Researcher: The target is thioredoxin-dependent peroxiredoxin, possibly one domain of it, and the binder is a nanobody; both are numbered straight along the chain shown.
Target sequence: MKLSDLRGQKVVLYFYPKDDTPGCTKEACSFRDSFAEFGRRGIKVLGVSLDDERSHRKFADKYKLPFTLLADTDHAVAEAYGVYGEKQFMGKKYMGVSRKTFLIDEQGKIKKVFDKVNVEEHADEVLKAF
Starting nanobody: QVQLQESGGGLVQAGGSLRLSCAASGNISSINTMGWYRQAPGKEREFVAGIVLDRTNYADSVKGRFTISRDNAKNTVYLQMNSLKPEDTAVYYCAAFSLLALRAYWGQGTQVTVSS

Structure prediction before any mutation:
Amino acid sequence: MKLSDLRGQKVVLYFYPKDDTPGCTKEACSFRDSFAEFGRRGIKVLGVSLDDERSHRKFADKYKLPFTLLADTDHAVAEAYGVYGEKQFMGKKYMGVSRKTFLIDEQGKIKKVFDKVNVEEHADEVLKAF
Amino acid sequence: QVQLQESGGGLVQAGGSLRLSCAASGNISSINTMGWYRQAPGKEREFVAGIVLDRTNYADSVKGRFTISRDNAKNTVYLQMNSLKPEDTAVYYCAAFSLLALRAYWGQGTQVTVSS
């Protein structure tokens, strides 16, 4: 991939908590099901979680995900984007990634941030907002 | 290829201030996210502050005391550190993230020592 490949490129950068979990799978599949439309509009889709590359390959193979999943195993990217922090599940506190999506225009500017995501319809939400 | 050069570290008394700088050079057109991280001896690296285009965020431990800012004309990111405490003592690293390369670039680090 050339360093210039994303310049002039619309990008959907979406962060999700963990591979192969119900909400994350619904979200990934919504992008998969609309992938041809993202391609027609020149929009690149990138997913990010703390899972490693092996987990990402398994997740992508299982659900036939055609877009790139980035392994942020040391949480540095999630931290820089402000989506890594304390979370709670069933009374247990832990550090993790919040489900947020960043729409990045051709100039590299953030056009919109989805702080609340409808996982079943998220690809449609993104396409309407671009 | 991106190179990052930190500067501005040093020794300061508690309550004092320092400004760190991180100058980016090379093929920087693909860099849209930069941040500061720190590592004290025997501890894991921790996030300090990040800047994503026009958005900033901070670790809870530095909110209200540290400010990250960017000078696009100089391709430089700053960390203004006020009201410094001994627990801020660490090596401070600048990082830049490239979506094109799917990669992080790290500086060599600059030592900050806060004496009581």
Nothing here is measured: the structures are modelled, and every effect described rests on how a structure prediction model scores the interface. The first mutation is in CDR3, leucine in place of Ala104. How does it compare with the starting design?

Modeller: This mutant is expected to be a stronger binder, so it becomes the parent. Ala104 has no steady contact with the target, whereas Leu104 lightly touches the target's Ala76 and Val77. A larger nonpolar side chain probably suits that nonpolar patch better. Nearby, the backbones of the binder's Ser29 and Ile31 also gain hydrogen bonds with the backbones of the target's Asp5 and Ser4.

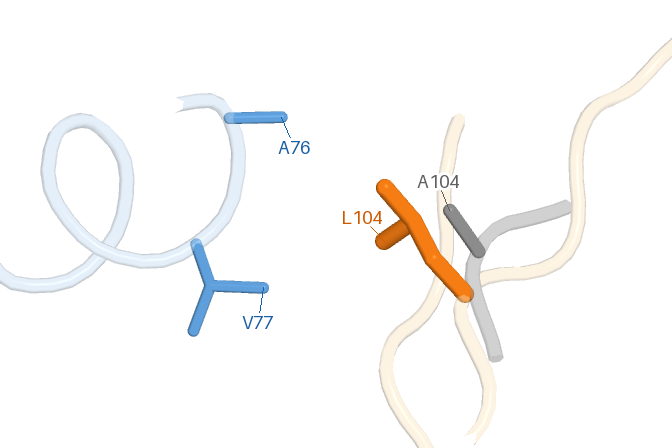
Leucine in place of Ala104, with the old side chain in gray, the new one in orange and the target's Ala76 and Val77 in blue. Each close-up shows one of several predicted models, with close polar atoms joined by dashes; only those that persist from model to model count as bonds in the text.

Researcher: Next, also in CDR3, isoleucine in place of Leu102. What changes?

Modeller: Very little: the mutant is expected to bind about as well as the parent, which stays as it is. Leu102 rests against the target's Leu46 and Thr68. Ile102 keeps both and adds Lys44 and Leu70, while the binder's Met34 loses its contact with the target's Leu3. The two side chains are alike in size and polarity, which may be why the swap is nearly neutral.

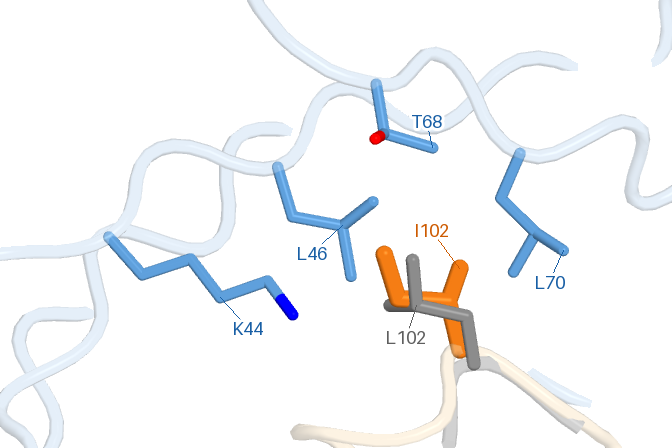
Isoleucine in place of Leu102, near the target's Lys44, Leu46, Thr68 and Leu70.

Researcher: Now two mutations together in CDR1: glycine in place of Ser30 and histidine in place of Asn32. Does the pair matter?

Modeller: It does; this mutant is expected to be a stronger binder than the parent, and both mutations are carried forward. Ser30 only grazes the target's Asp5 and Leu6, while Gly30 forms a backbone-to-backbone hydrogen bond with Asp5, a role Ser29 gives up. Asn32 touches the target's Ser4 and hydrogen-bonds to its Tyr81. His32 keeps the Tyr81 bond, adds one to the backbone of Gly108, and lies against Tyr81, Ile104 and Gly108. An aromatic, polar side chain plausibly suits this mixed surface, but the two mutations can't be separated here.

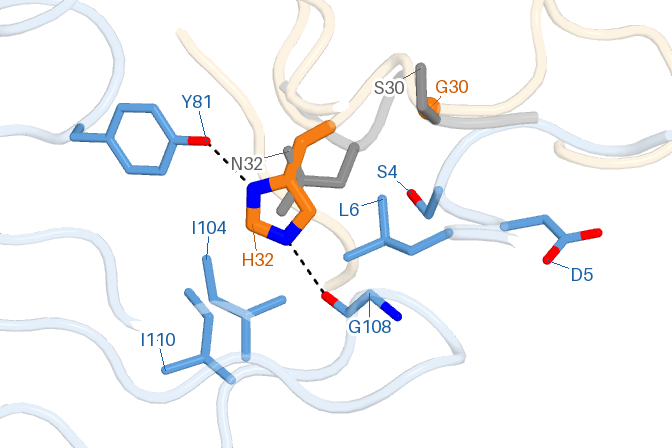
Glycine in place of Ser30 and histidine in place of Asn32, near the target's Ser4, Asp5, Leu6, Tyr81, Ile104, Gly108 and Ile110.

Researcher: Staying in CDR1, take leucine in place of His32 together with alanine in place of Thr33.

Modeller: No real difference is expected between this mutant and the parent, so His32 and Thr33 stay. Leu32 gives up the hydrogen bonds to the target's Tyr81 and the Gly108 backbone, but gains nonpolar contact with Leu6, touches Ser4 and keeps Ile104. Ala33 holds on to Tyr81 and loses Ala80. New nonpolar contact may offset the lost polar bonds, though the pair hides what each mutation does alone.

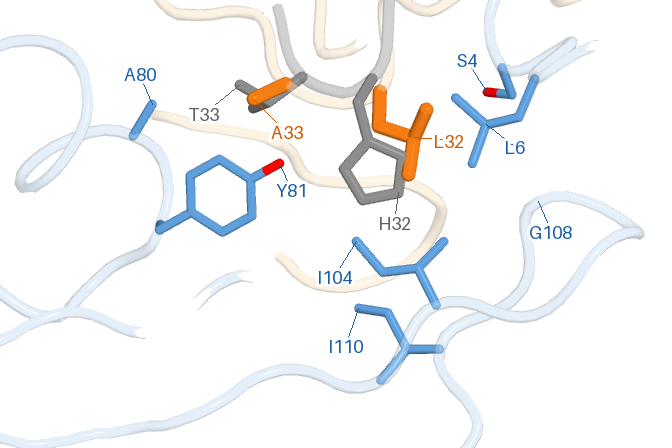
Leucine in place of His32 and alanine in place of Thr33, near the target's Ser4, Leu6, Ala80, Tyr81, Ile104, Gly108 and Ile110.

Researcher: And threonine in place of Ile28, at the start of CDR1?

Modeller: The parent and this mutant are expected to bind about equally well, and the parent is kept. Ile28 sits against the target's Leu3; Thr28, smaller and more polar, only brushes Met1. That nonpolar contact at the edge of the interface probably contributes little.

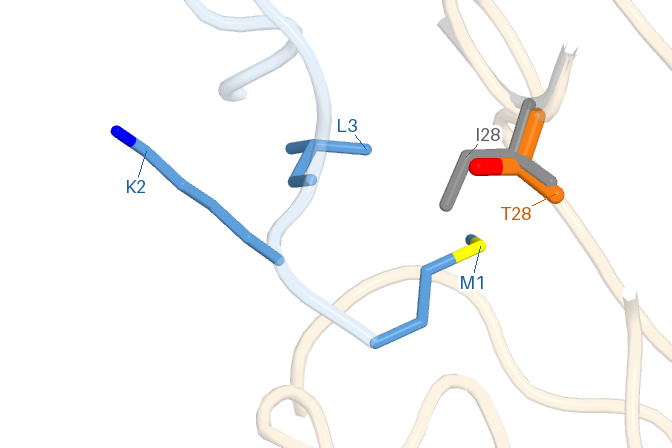
Threonine in place of Ile28, near the target's Met1, Lys2 and Leu3.

Researcher: What if leucine in place of Ile28 is combined with proline in place of Thr33?

Modeller: A much weaker binder is expected, and neither mutation is kept. The whole nanobody settles differently on the target. Leu28 has no steady contact, while Pro33 still meets the target's Ala80 and Tyr81. Elsewhere, the binder's Tyr37 loses both its packing against Ala76 and its hydrogen bond to that residue's backbone, and Arg55 comes near the target's Lys100, which carries the same charge. Those changes may account for part of the drop, but the pair doesn't show which mutation causes the shift.

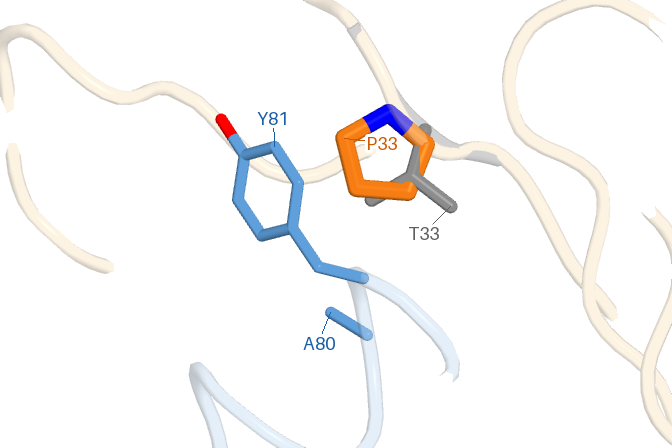
Proline in place of Thr33, with the old binder laid onto the new pose, near the target's Ala80 and Tyr81.

Researcher: Back to CDR3: aspartate in place of Leu100.

Modeller: This mutant is expected to be a weaker binder than the parent, so Leu100 remains. Leu100 lies across the target's Leu6, Arg7 and Gln9. Asp100 has no steady contact, and the neighbouring Leu99 also loses Leu6. A shorter, charged side chain probably can't replace the nonpolar cover that leucine gives Leu6.

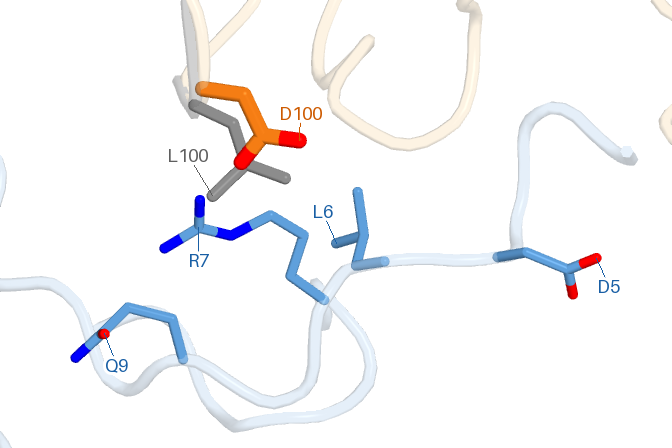
Aspartate in place of Leu100, near the target's Asp5, Leu6, Arg7 and Gln9.

Researcher: Then a pair across two loops: alanine in place of Gly30 in CDR1 and isoleucine in place of Leu104 in CDR3.

Modeller: Together they are expected to make a much weaker binder, and the parent stands. Gly30's backbone hydrogen bond with the target's Asp5 disappears, leaving Ala30 only grazing Leu6. Ile104 still touches Val77, just as Leu104 does. His32, itself unchanged, loses its hydrogen bond to the target's Tyr81 and its contacts with Tyr81 and Ile104. The loss of these CDR1 contacts may matter most, but no single mutation can be blamed.

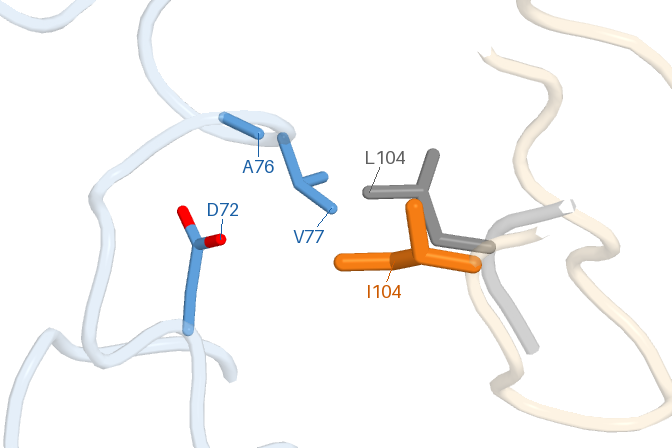
Isoleucine in place of Leu104, near the target's Asp72, Ala76 and Val77.

Researcher: Try position 104 alone, with arginine in place of Leu104. There are acidic residues nearby on the target.

Modeller: Even so, the mutant is expected to be a much weaker binder, and Leu104 stays. Arg104 does form salt bridges with the target's Asp72 and Asp74 and still touches Val77. Meanwhile the binder's Phe97 loses Tyr81 and its Leu99 loses Ile104. Placing a charge beside a nonpolar patch may cost more than the salt bridges return, though the contacts alone don't explain so large a drop.

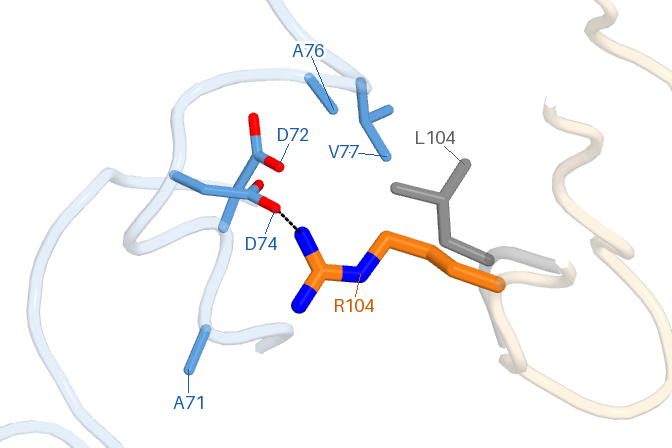
Arginine in place of Leu104, near the target's Ala71, Asp72, Asp74, Ala76 and Val77.

Researcher: And at position 100, isoleucine in place of Leu100?

Modeller: About the same strength as the parent is expected, so Leu100 is kept. Ile100 still covers the target's Leu6 and Arg7, and only the contact with Gln9 goes. Similar size and the same nonpolar character probably explain the tolerance, in contrast to aspartate here.

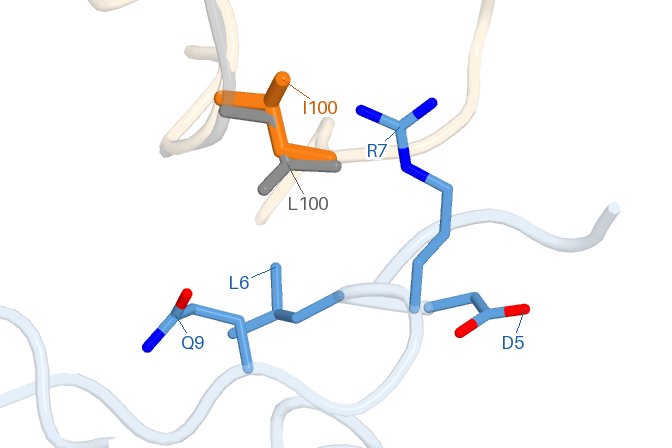
Isoleucine in place of Leu100, near the target's Asp5, Leu6, Arg7 and Gln9.

Researcher: In CDR2, consider aspartate in place of Leu53.

Modeller: This one is expected to be a stronger binder than the parent, and Asp53 is carried forward. Leu53 rests on the target's Ser4 and Lys109. Asp53 instead forms a salt bridge with Lys109, hydrogen-bonds to the backbone of Ile110 and touches both residues. A negative charge facing a lysine is the likely advantage over a nonpolar side chain.

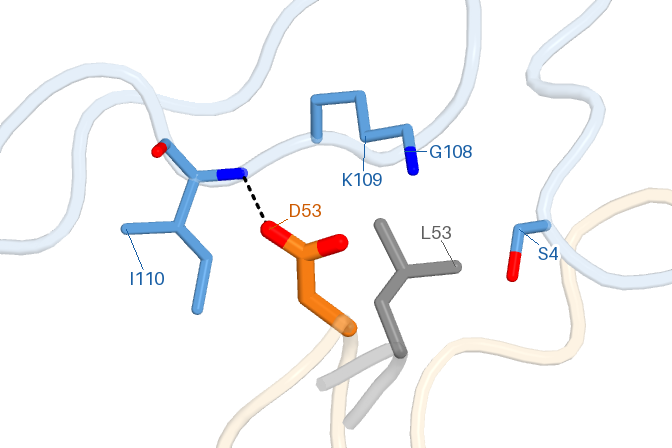
Aspartate in place of Leu53, near the target's Ser4, Gly108, Lys109 and Ile110.

Researcher: Does another acidic residue behave the same way in CDR1, with glutamate in place of Thr33?

Modeller: No, this mutant is expected to be a weaker binder, and Thr33 stays. Both side chains meet the target's Ala80 and Tyr81, so the listed contacts don't explain the loss. One possibility is that the charge is poorly placed here, since no oppositely charged partner appears among its contacts.

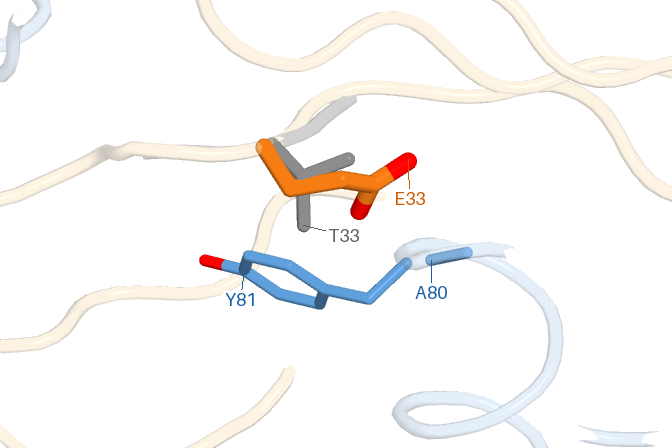
Glutamate in place of Thr33, near the target's Ala80 and Tyr81.

Researcher: Now glycine in place of Asp53, paired with valine in place of Leu99 in CDR3.

Modeller: The double mutant is expected to be a weaker binder than the parent, which is unchanged. Gly53 loses the salt bridge with the target's Lys109 and the bond to the Ile110 backbone, and merely grazes Ile110. Val99 trades the target's Leu6, Leu13 and Ile104 for Val11. The backbone hydrogen bonds from Gly30 and Ile31 to Asp5 and Ser4 vanish too. Losing the charge pair fits the decline, but the smaller side chain at 99 may share in it.

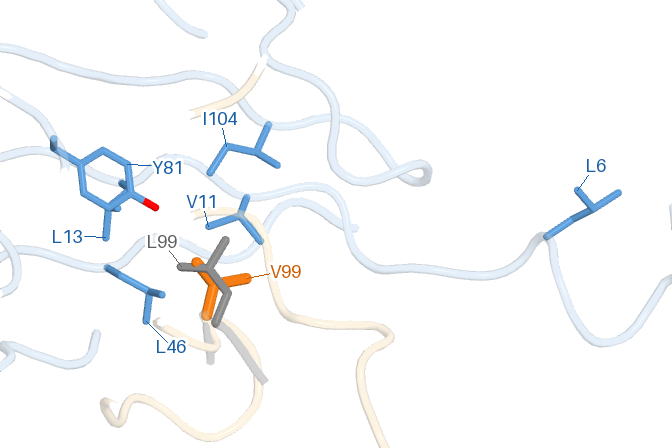
Valine in place of Leu99, near the target's Leu6, Val11, Leu13, Leu46, Tyr81 and Ile104.

Researcher: What about proline in place of Phe97 in CDR3?

Modeller: A weaker binder is expected, so Phe97 is retained. Phe97 spans the target's Leu70 and Val77; Pro97 reaches only Val77. The binder's Thr33 also loses Ala80, and Leu99 exchanges Ile104 for Leu46. The smaller, non-aromatic side chain probably covers less of this nonpolar surface.

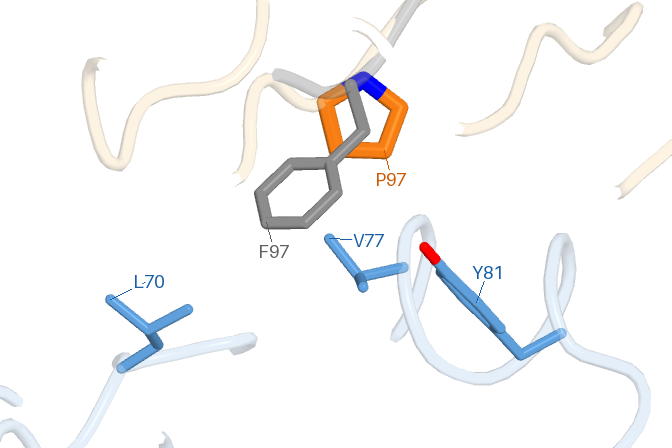
Proline in place of Phe97, near the target's Leu70, Val77 and Tyr81.

Researcher: Next, tyrosine in place of Gly30 along with serine in place of Phe97.

Modeller: Expect a much weaker binder than the parent, which again stays. Tyr30 makes new hydrogen bonds to the backbones of the target's Gly8 and Glu106 and touches Gly108, but Gly30's backbone bond with Asp5 is gone. Ser97 drops Leu70 and Val77 and only skims Ala80 and Tyr81. Small, polar serine is probably a poor stand-in for phenylalanine, though the share due to tyrosine is unknown.

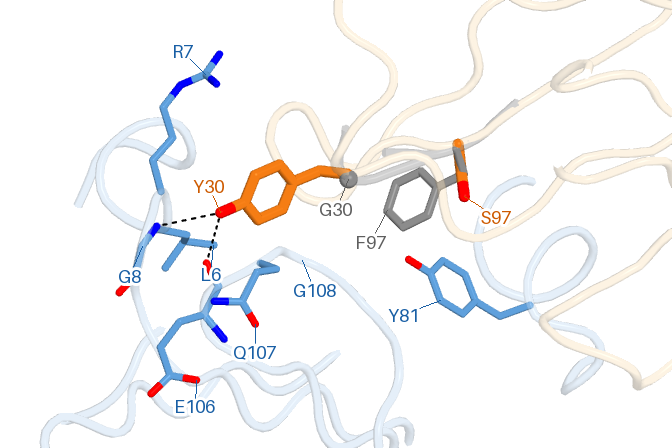
Tyrosine in place of Gly30 and serine in place of Phe97, with the old binder laid onto the new pose, near the target's Leu6, Arg7, Gly8, Tyr81, Glu106, Gln107 and Gly108.

Researcher: And tyrosine in place of His32?

Modeller: That mutant is expected to be a weaker binder, and His32 stays. His32 bonds to the target's Tyr81 and the Gly108 backbone, and touches Ile104 and Ile110. Tyr32 bonds instead to the Glu106 backbone and lies against Gln107 and Gly108. Backbone hydrogen bonds from Gly30 and Ile31 to Asp5 and Ser4 are lost as well. Tyrosine is also aromatic and polar, so its larger size may be what disturbs the loop.

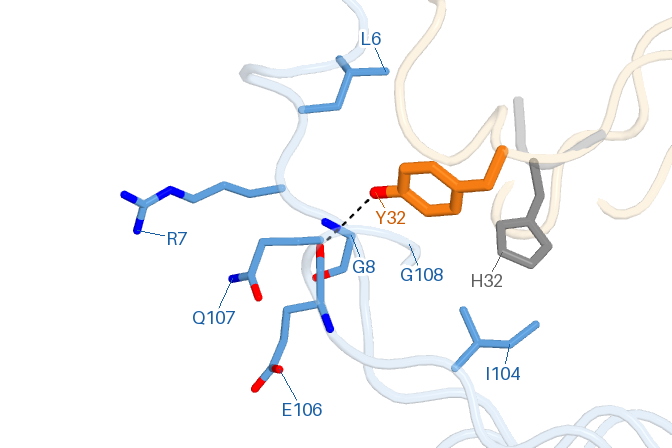
Tyrosine in place of His32, near the target's Leu6, Arg7, Gly8, Ile104, Glu106, Gln107 and Gly108.

Researcher: Which design stands at the end?

Modeller: The parent with Gly30, His32, Asp53 and Leu104, which is expected to be a much stronger binder than the starting nanobody.
Final nanobody: QVQLQESGGGLVQAGGSLRLSCAASGNISGIHTMGWYRQAPGKEREFVAGIVDDRTNYADSVKGRFTISRDNAKNTVYLQMNSLKPEDTAVYYCAAFSLLALRLYWGQGTQVTVSS

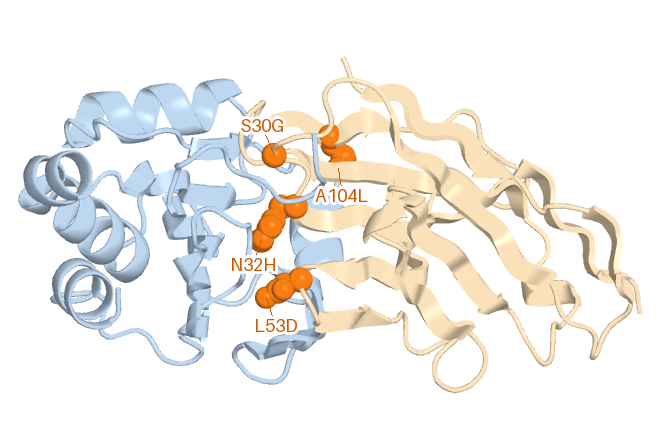
The whole modelled complex, with the target in pale blue, the binder in pale orange and the side chains that differ from the start as orange spheres.

Researcher: So what does this target want from a binder?

Modeller: The predictions favor a nonpolar CDR3. Position 97 needs phenylalanine's bulk against the target's Leu70 and Val77, and position 100 takes leucine or isoleucine over Leu6, but not aspartate. Position 102 accepts either of those two as well. At 104, leucine is favored over alanine and arginine; isoleucine remains unclear because it was only tried in a pair, as was valine at 99.

Charge helps where it meets its opposite: aspartate at 53 suits the target's Lys109. It is best avoided at 33, where threonine sits against Ala80 and Tyr81; proline there is suspect but not isolated. At 32, histidine is favored over tyrosine, while leucine looked tolerable alongside alanine at 33. Glycine at 30 accompanies the backbone bond with Asp5, and both replacements came in pairs that fell sharply, so keeping it is the cautious choice. Position 28 is forgiving, at least of threonine.

The broader lesson is that a new contact isn't automatically a gain. Arginine at 104 and tyrosine at 32 both find new partners, yet both are expected to weaken binding as neighbouring contacts are lost.